Designing a minibinder for an HTH arsR-type domain-containing protein

The target is an HTH arsR-type domain-containing protein from Methanomicrobiales.

Target sequence: MGFSGCCPADSDLENAWRNDLEREVREINSSVFDDVAEMMKIIANPLRIKILFLLEKKDHSVYELMYVLKEPQNLLSYNLGVLKKAGLLESYYRSRHKTYRLTAEQSAPLIRCLKQVLFP

Starting binder sequence: GEEEDEEADAFVAELLAPGFSLKDLLRIMYANIDSEKFQRILPRIAKKLREKLQSGSGSEEEQDDILAKLFVAAFGIQLYEMMKAAKQ

All structures and binding outcomes here are computed predictions, not measurements.

1. Q: Are L22V, L79M and K84A predicted to disrupt the binder's association with the target? A: Yes, severely, so the starting design remains the current lead. In that design, the binder's L22 (helix 2) rests against target A37 and K41, while in helix 5, L79 covers target V36, M39 and M40 and K84 grazes target V32. The variant cannot be placed reliably. Shortening or reshaping the leucines may spoil a close hydrophobic fit, but the substitutions cannot be judged separately.

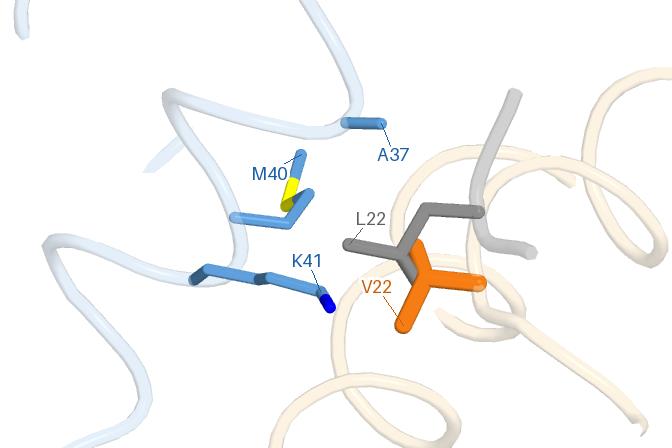
L22V is shown near target A37, M40 and K41, with the old side chain gray, the new one orange and target residues blue. Each close-up shows one of several predicted models, with close polar atoms joined by dashes; the description keeps to bonds found in a majority of the models.

2. Q: In predicted binding, is the E14A, A31N variant an improvement or a regression from the current lead? A: A large regression, with no dependable model of the complex. Neither E14 in the binder's helix 1 nor A31 in helix 2 touches the target consistently, so contacts do not explain it. Asparagine favors helices less than alanine does, which might unsettle the binder itself.

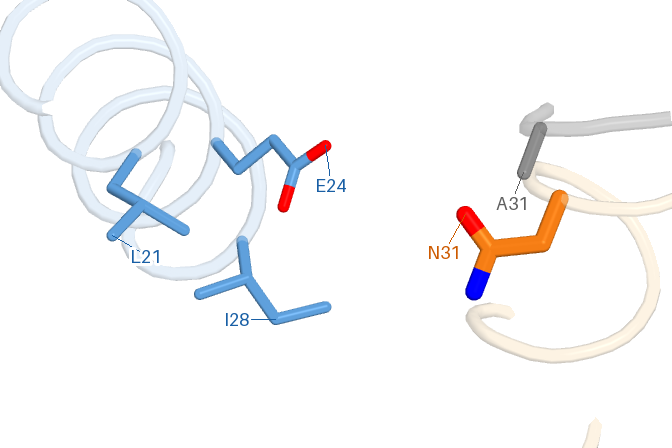
A31N is shown with target L21, E24 and I28.

3. Q: True or false: with F11K, F71L and L79F, the binder is no longer expected to bind as well as the current lead. A: True, by a wide margin, and its placement becomes uncertain. The binder's F71 (helix 4) normally sits among target M40, I43, A44, I49, L114, V117 and L118, a hydrophobic pocket that leucine may fit less well. L79F may also crowd target M39 and M40, and F11K puts a charge into helix 1, away from the interface.

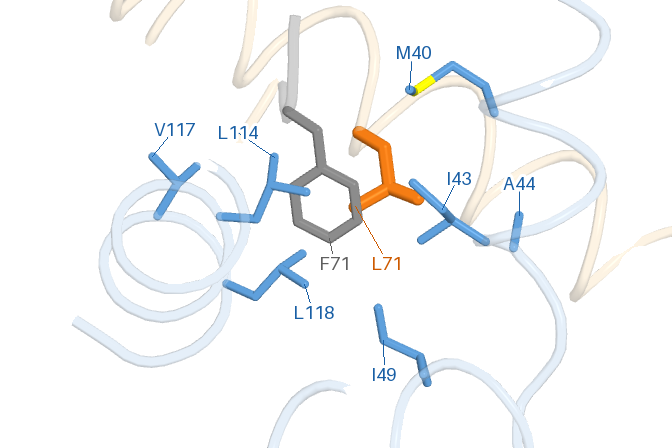
F71L is shown among target M40, I43, A44, I49, L114, V117 and L118.

4. Q: Should we consider the R27N, A31S, L67M variant a predicted downgrade from the current lead? A: Yes, a steep one, with no trustworthy binding arrangement. In the lead, the binder's R27 (helix 2) lies against target F33, and L67 (helix 4) meets target A44 and I49. Asparagine lacks arginine's long carbon stretch for covering a ring, and methionine is floppier than leucine. Either could matter, as could A31S outside the contact area.

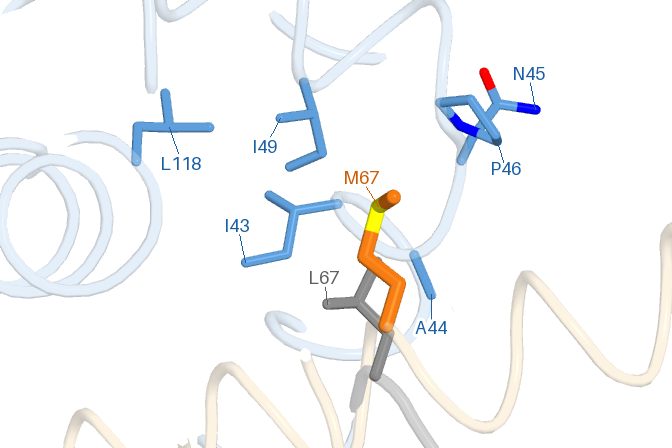
L67M is shown with target A44, P46, I49 and L118.

5. Q: Are E14P, R27F and Y80E predicted to strengthen or weaken binding? A: To weaken it greatly, leaving the complex unresolved. The binder's Y80 (helix 5) ordinarily covers target V32, F33 and V36, a nonpolar patch that probably suits glutamate poorly. Proline could also break helix 1, and R27F replaces a flexible neighbor of target F33 with a rigid ring.

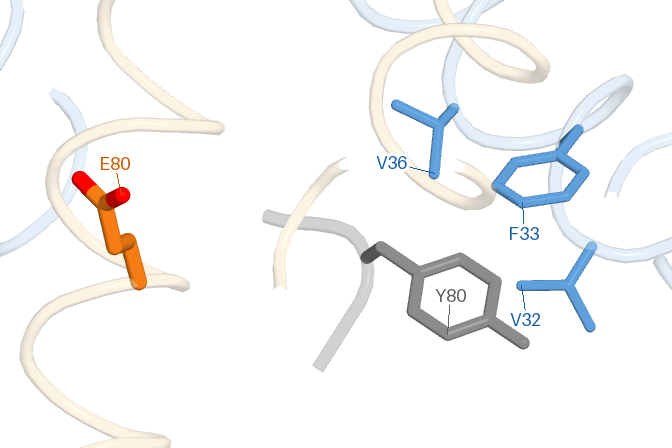
Y80E is shown by target V32, F33 and V36, with the variant overlaid on the earlier design's pose.

6. Q: Do A31H and L79I disrupt the modelled association with the target? A: Yes, badly, and no convincing complex emerges. Isoleucine is as hydrophobic as leucine but branches closer to the backbone, so it may not follow the binder's L79 in fitting against target V36, M39 and M40. Position 31 again changes too, so its effect could be mixed in.

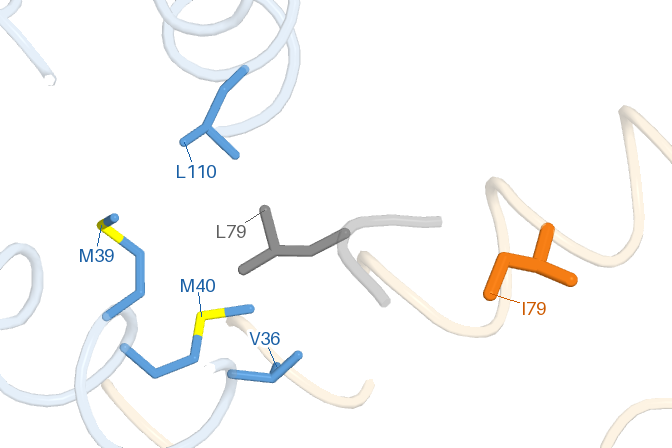
L79I is shown by target V36, M39, M40 and L110, overlaid on the earlier design's pose.

7. Q: Is the Y30F, M82L, A86L variant a predicted improvement or a regression in binding? A: A major regression, with the binder's position left in doubt. In the lead, binder Y30 (helix 2) touches target I28 and F33; in helix 5, M82 only brushes target Q106 and A86 has no lasting contact. Y30F removes just a hydroxyl, and these contacts offer little explanation for so large a loss.

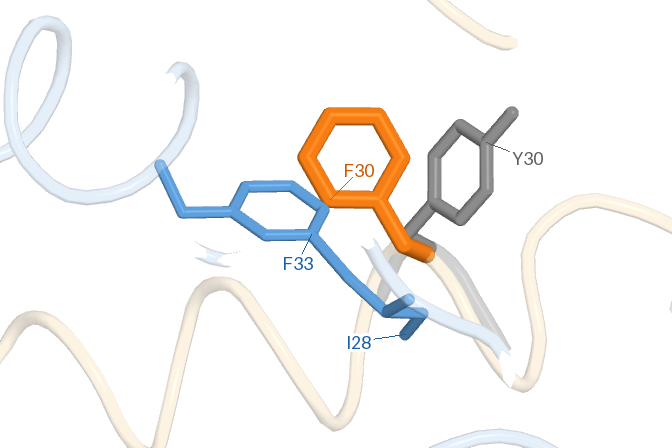
Y30F is shown by target I28 and F33, overlaid on the earlier design's pose.

8. Q: True or false: with R50V and F71W, predicted binding falls below that of the current lead. A: True, far below, and the complex cannot be modelled with confidence. The binder's R50 (helix 3) hydrogen-bonds to the backbone of target V117 and touches P120, and a valine side chain cannot make that bond. Tryptophan may also be too bulky for the pocket that F71 occupies.

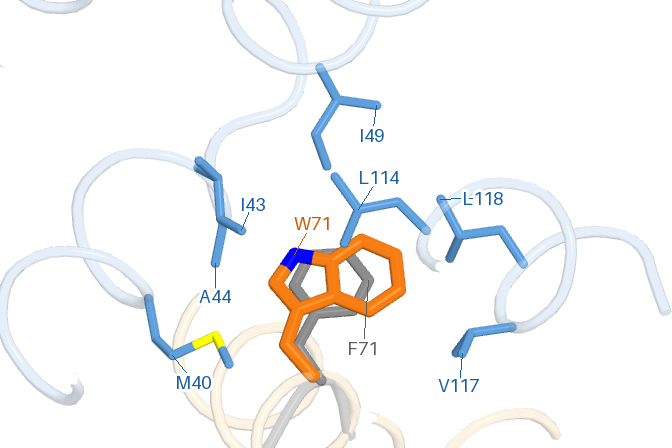
F71W is shown among target M40, I43, I49, L114 and V117, overlaid on the earlier design's pose.

9. Q: Should the D64E, K84A variant count as a downgrade in predicted binding? A: No, an upgrade, and it becomes the current lead. The binder's D64 (helix 4) only skims target A44, N45 and P46, whereas E64 hydrogen-bonds to N45 and rests against N45 and P46, presumably because it reaches one carbon farther. A84 settles against target V32, which lysine merely grazed, and binder Y80 gains contact with target N29. Either substitution may contribute.

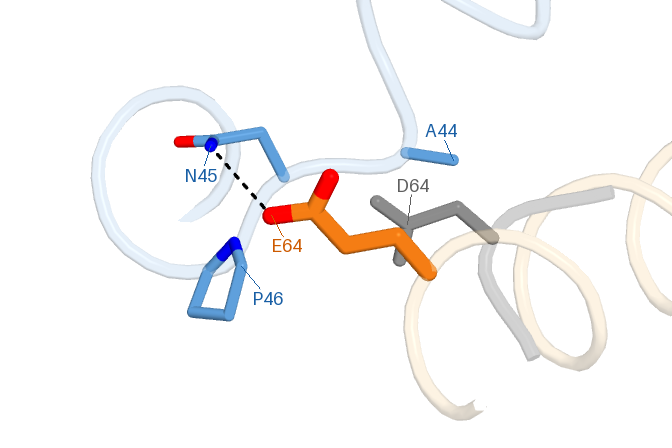
D64E is shown with target A44, N45 and P46.

10. Q: Are L26V, Y30Q and Y80S expected to strengthen or weaken binding? A: To weaken it sharply, with no reliable placement. All three binder positions contact target F33 in the lead; L26 (helix 2) also meets V36, and Y80 touches V32 and hydrogen-bonds to N29. Smaller or more polar side chains probably leave this hydrophobic surface poorly covered.

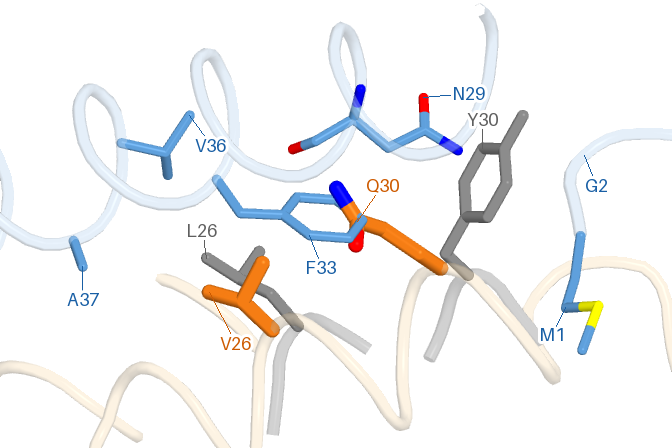
Y30Q and L26V are shown by target N29, F33, V36 and A37, overlaid on the earlier design's pose.

11. Q: Are G1S and M83Y predicted to disrupt association? A: Yes, association suffers, and the lead stands. Binder residue 1 stays clear of the target. M83 (helix 5) contacts target D35, V36 and M39, but Y83 meets M39 and L88 as the binder shifts. New contacts form, including binder L67 with target L118, while binder L22, V72 and L79 lose target K41, M40 and V36, respectively. The loss may reflect this rearrangement more than any dislike of tyrosine.

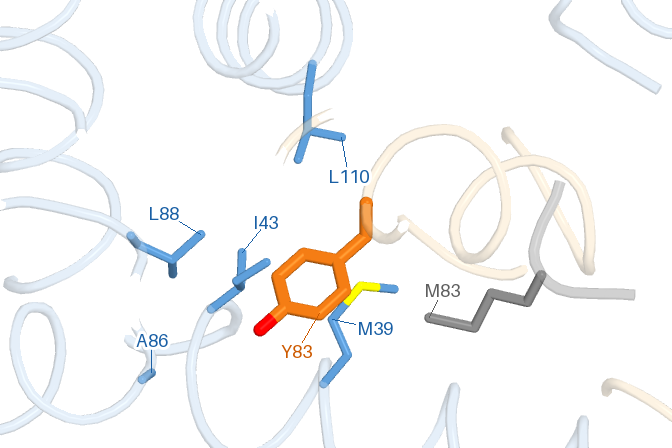
M83Y is shown by target M39, I43, L88 and L110, with the old binder overlaid on the new pose.

12. Q: For predicted binding, is the L15A, R27K, I33R variant an improvement or a regression? A: An improvement, and all three substitutions enter the current lead. The binder's K27 lies against target F33 just as arginine did, while positions 15 (helix 1) and 33 (a loop) have no persistent contact before or after. Binder E64 and Y80 even lose some contact with target N45 and N29, so the interface does not explain the gain.

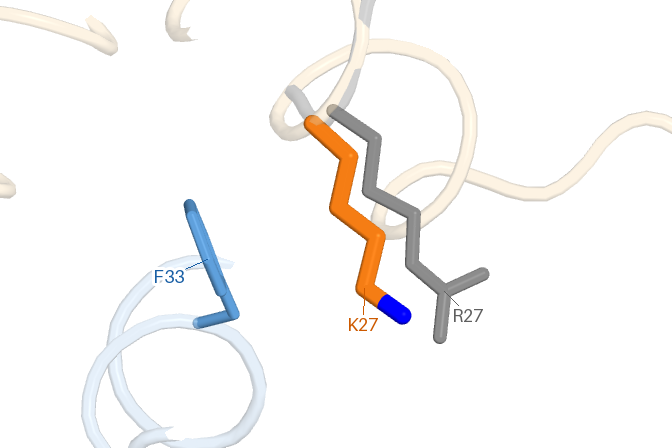
R27K is shown beside target F33.

13. Q: True or false: with K23E, F75H and G76D, the binder is expected to bind less well than the current lead. A: True, much less well. The binder's K23 (helix 2) forms a salt bridge with target D34; E23 brings a like charge close to D34 and pairs with target K41 instead. Binder loop residue F75 touches target M40, L110, C113, L114 and V117, but the more polar H75 meets only C113 and Q116. D76 loses glycine's faint contact with target V36 and M40. The binder also shifts, and its F71 loses target I49 and L118. Repulsion and lost hydrophobic burial are both plausible causes.

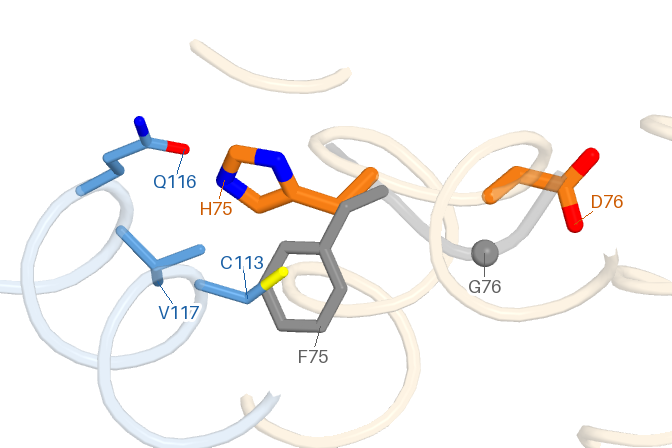
F75H and G76D are shown by target C113, Q116 and V117, with the old binder overlaid on the new pose.

14. Q: Would the L22P, E64D, L67E variant be a predicted downgrade from the current lead? A: Yes, a drastic one, without a credible complex. Proline may distort the binder's helix 2 where it meets target A37 and K41. E64D restores the shorter side chain that scarcely reached target N45, and L67E puts a charge where leucine covered target A44.

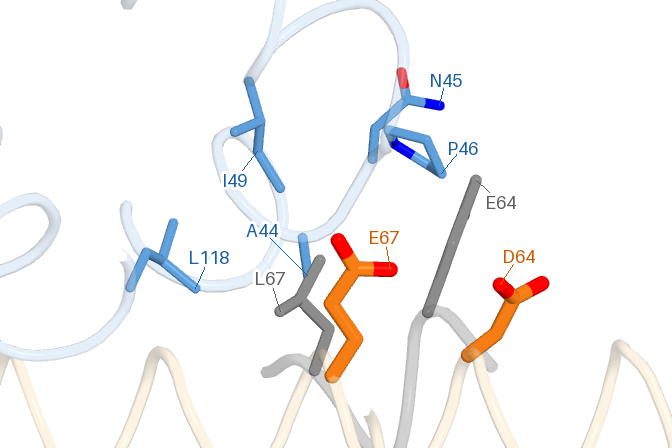
L67E and E64D are shown with target A44, N45, P46, I49 and L118.

15. Q: Are F71M, Y80V and M83A predicted to strengthen or weaken binding? A: Neither; predicted binding stays about the same, and the lead is kept. The binder's M71 reaches target M40, I43 and L114, covering less of the pocket than phenylalanine. V80 keeps target F33 and V36 but loses V32, and A83 hardly reaches the target. Helix 2 meanwhile gains contacts with target V25, I28 and A37, which may compensate. Smaller side chains seem tolerable in this combination, perhaps because all remain nonpolar.

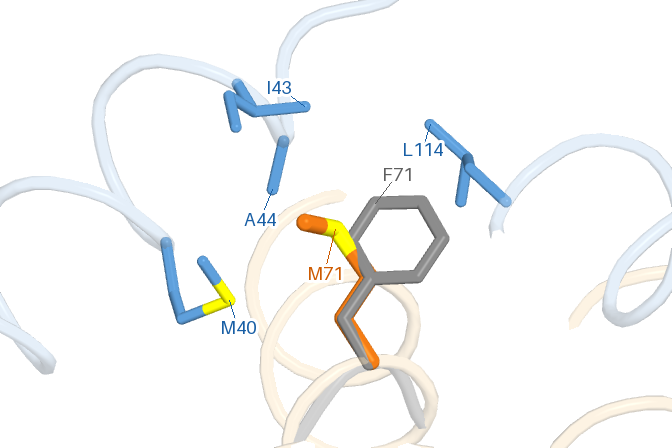
F71M is shown among target M40, I43, A44 and L114, with the old binder overlaid on the new pose.

16. Q: Do K23F, E64Q and L79Y disrupt the predicted association? A: Yes, heavily, and the binder has no well-defined position. Phenylalanine at binder position 23 cannot form the salt bridge with target D34, and tyrosine at 79 may crowd target V36, M39 and M40. Glutamine at 64 could in principle still hydrogen-bond to target N45, though it removes the charge.

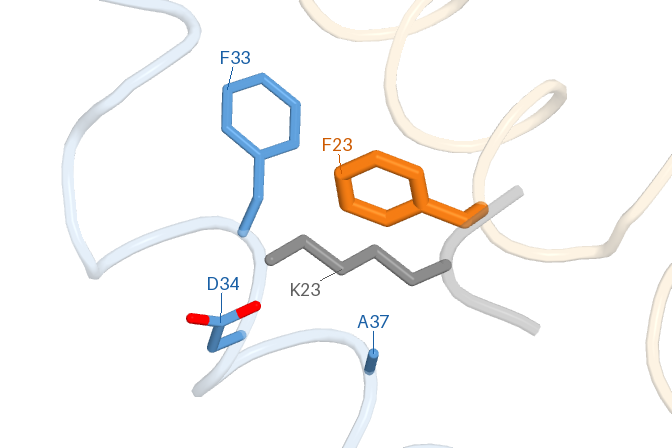
K23F is shown with target F33, D34 and A37.

17. Q: Is the L26I, M83Y, A86K variant an improvement or a regression in modelled binding? A: An improvement, and it takes over as the current lead. The binder's I26 keeps target F33 and V36 and adds A37. Y83 keeps target D35 and V36 and adds M39, K86 comes within light reach of target Q106, and binder M82 gains target P109. Broader hydrophobic coverage may explain the gain. M83Y also appeared in variant 11, where it lost D35 and V36, so its effect seems to depend on the rest of the binder.

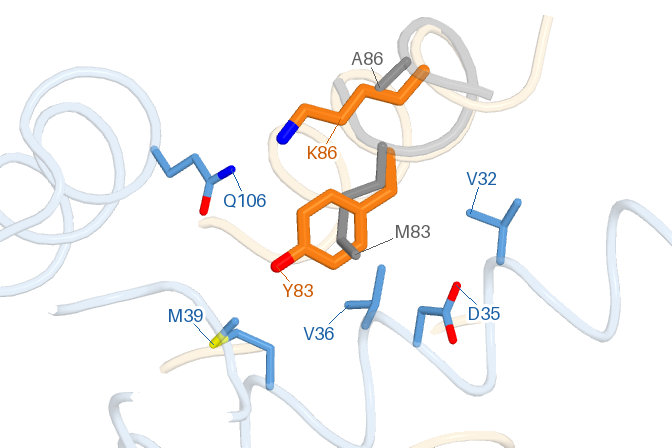
M83Y and A86K are shown with target V32, D35, V36, M39 and Q106.

18. Q: True or false: with L70M, A84V and K87R, predicted binding no longer matches the current lead's. A: True, it is far poorer. Yet the binder's M70 (helix 4) still touches target V117, V84 still touches target V32, and R87 (helix 5) retains lysine's hydrogen bond to target S31 and salt bridge with D35. With these contacts preserved, the loss has no visible explanation.

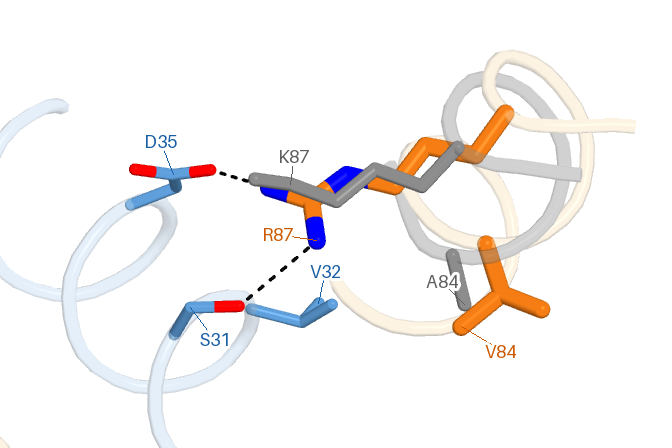
K87R and A84V are shown by target S31, V32 and D35, with the old binder overlaid on the new pose.

19. Q: Should we regard the K23R, L67Y variant as a predicted downgrade? A: Yes, a large one, and the lead is unchanged. The binder's R23 keeps the hydrogen bond to target S30 and the salt bridge with D34. Y67 extends beyond target A44 to P46, I49 and L118, but binder L22, F75 and L79 lose target K41, I43 and M39, respectively. A bulkier side chain may gain local contacts at the expense of the wider fit.

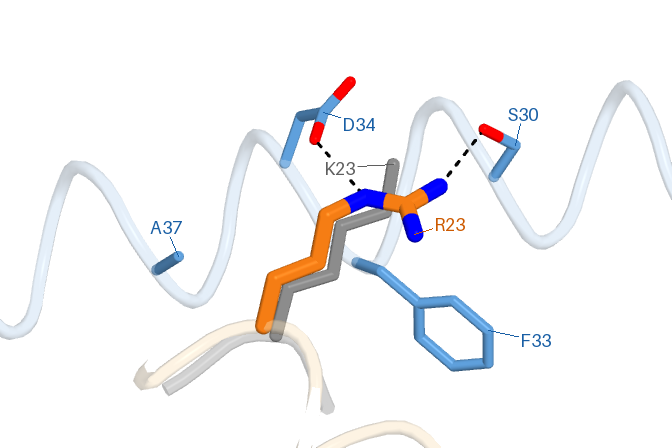
K23R is shown with target S30, F33, D34 and A37.

The best design overall is variant 17, which carries L15A, L26I, R27K, I33R, D64E, M83Y, K84A and A86K. Its interface is modelled with confidence, and it is predicted to bind far better than the starting design.

Final binder sequence: GEEEDEEADAFVAEALAPGFSLKDLIKIMYANRDSEKFQRILPRIAKKLREKLQSGSGSEEEQEDILAKLFVAAFGIQLYEMYAAKKQ

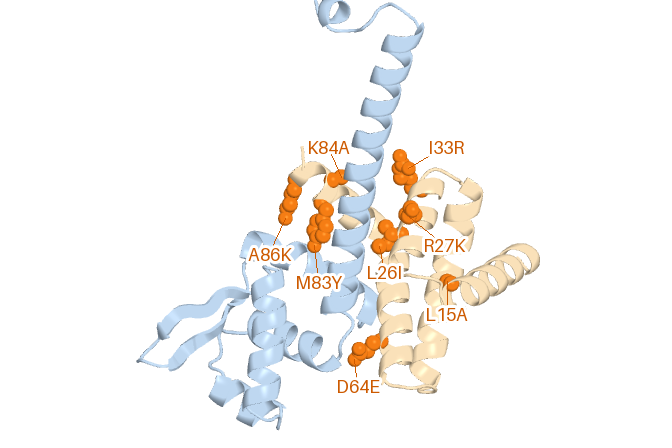
The final complex is shown with the target pale blue, the binder pale orange and side chains that differ from the start as orange spheres.

What does this target want from a binder? The predictions favor a closely fitted hydrophobic face. Binder F71 and F75 cover the pocket around target M40, I43 and V117, supported by L67, L70 and V72. Leucines at binder positions 22 and 79, with I26, Y30, Y80, Y83 and a small A84, cover the target helix from V32 to K41, and the long K27 lies against target F33. Around this face, the predictions favor polar side chains with enough reach: binder K23 for target S30 and D34, K87 for S31 and D35, E64 for N45, and R50 for the backbone of V117.

They disfavor charged or polar replacements on the hydrophobic face, an acid facing target D34, proline within helices, and extra bulk at binder positions 67, 71 and 79. Every variant altering binder L22, K23, Y30, A31, L67 or L79 fares much worse in prediction, so these are sensible residues to keep, though none is ever changed alone.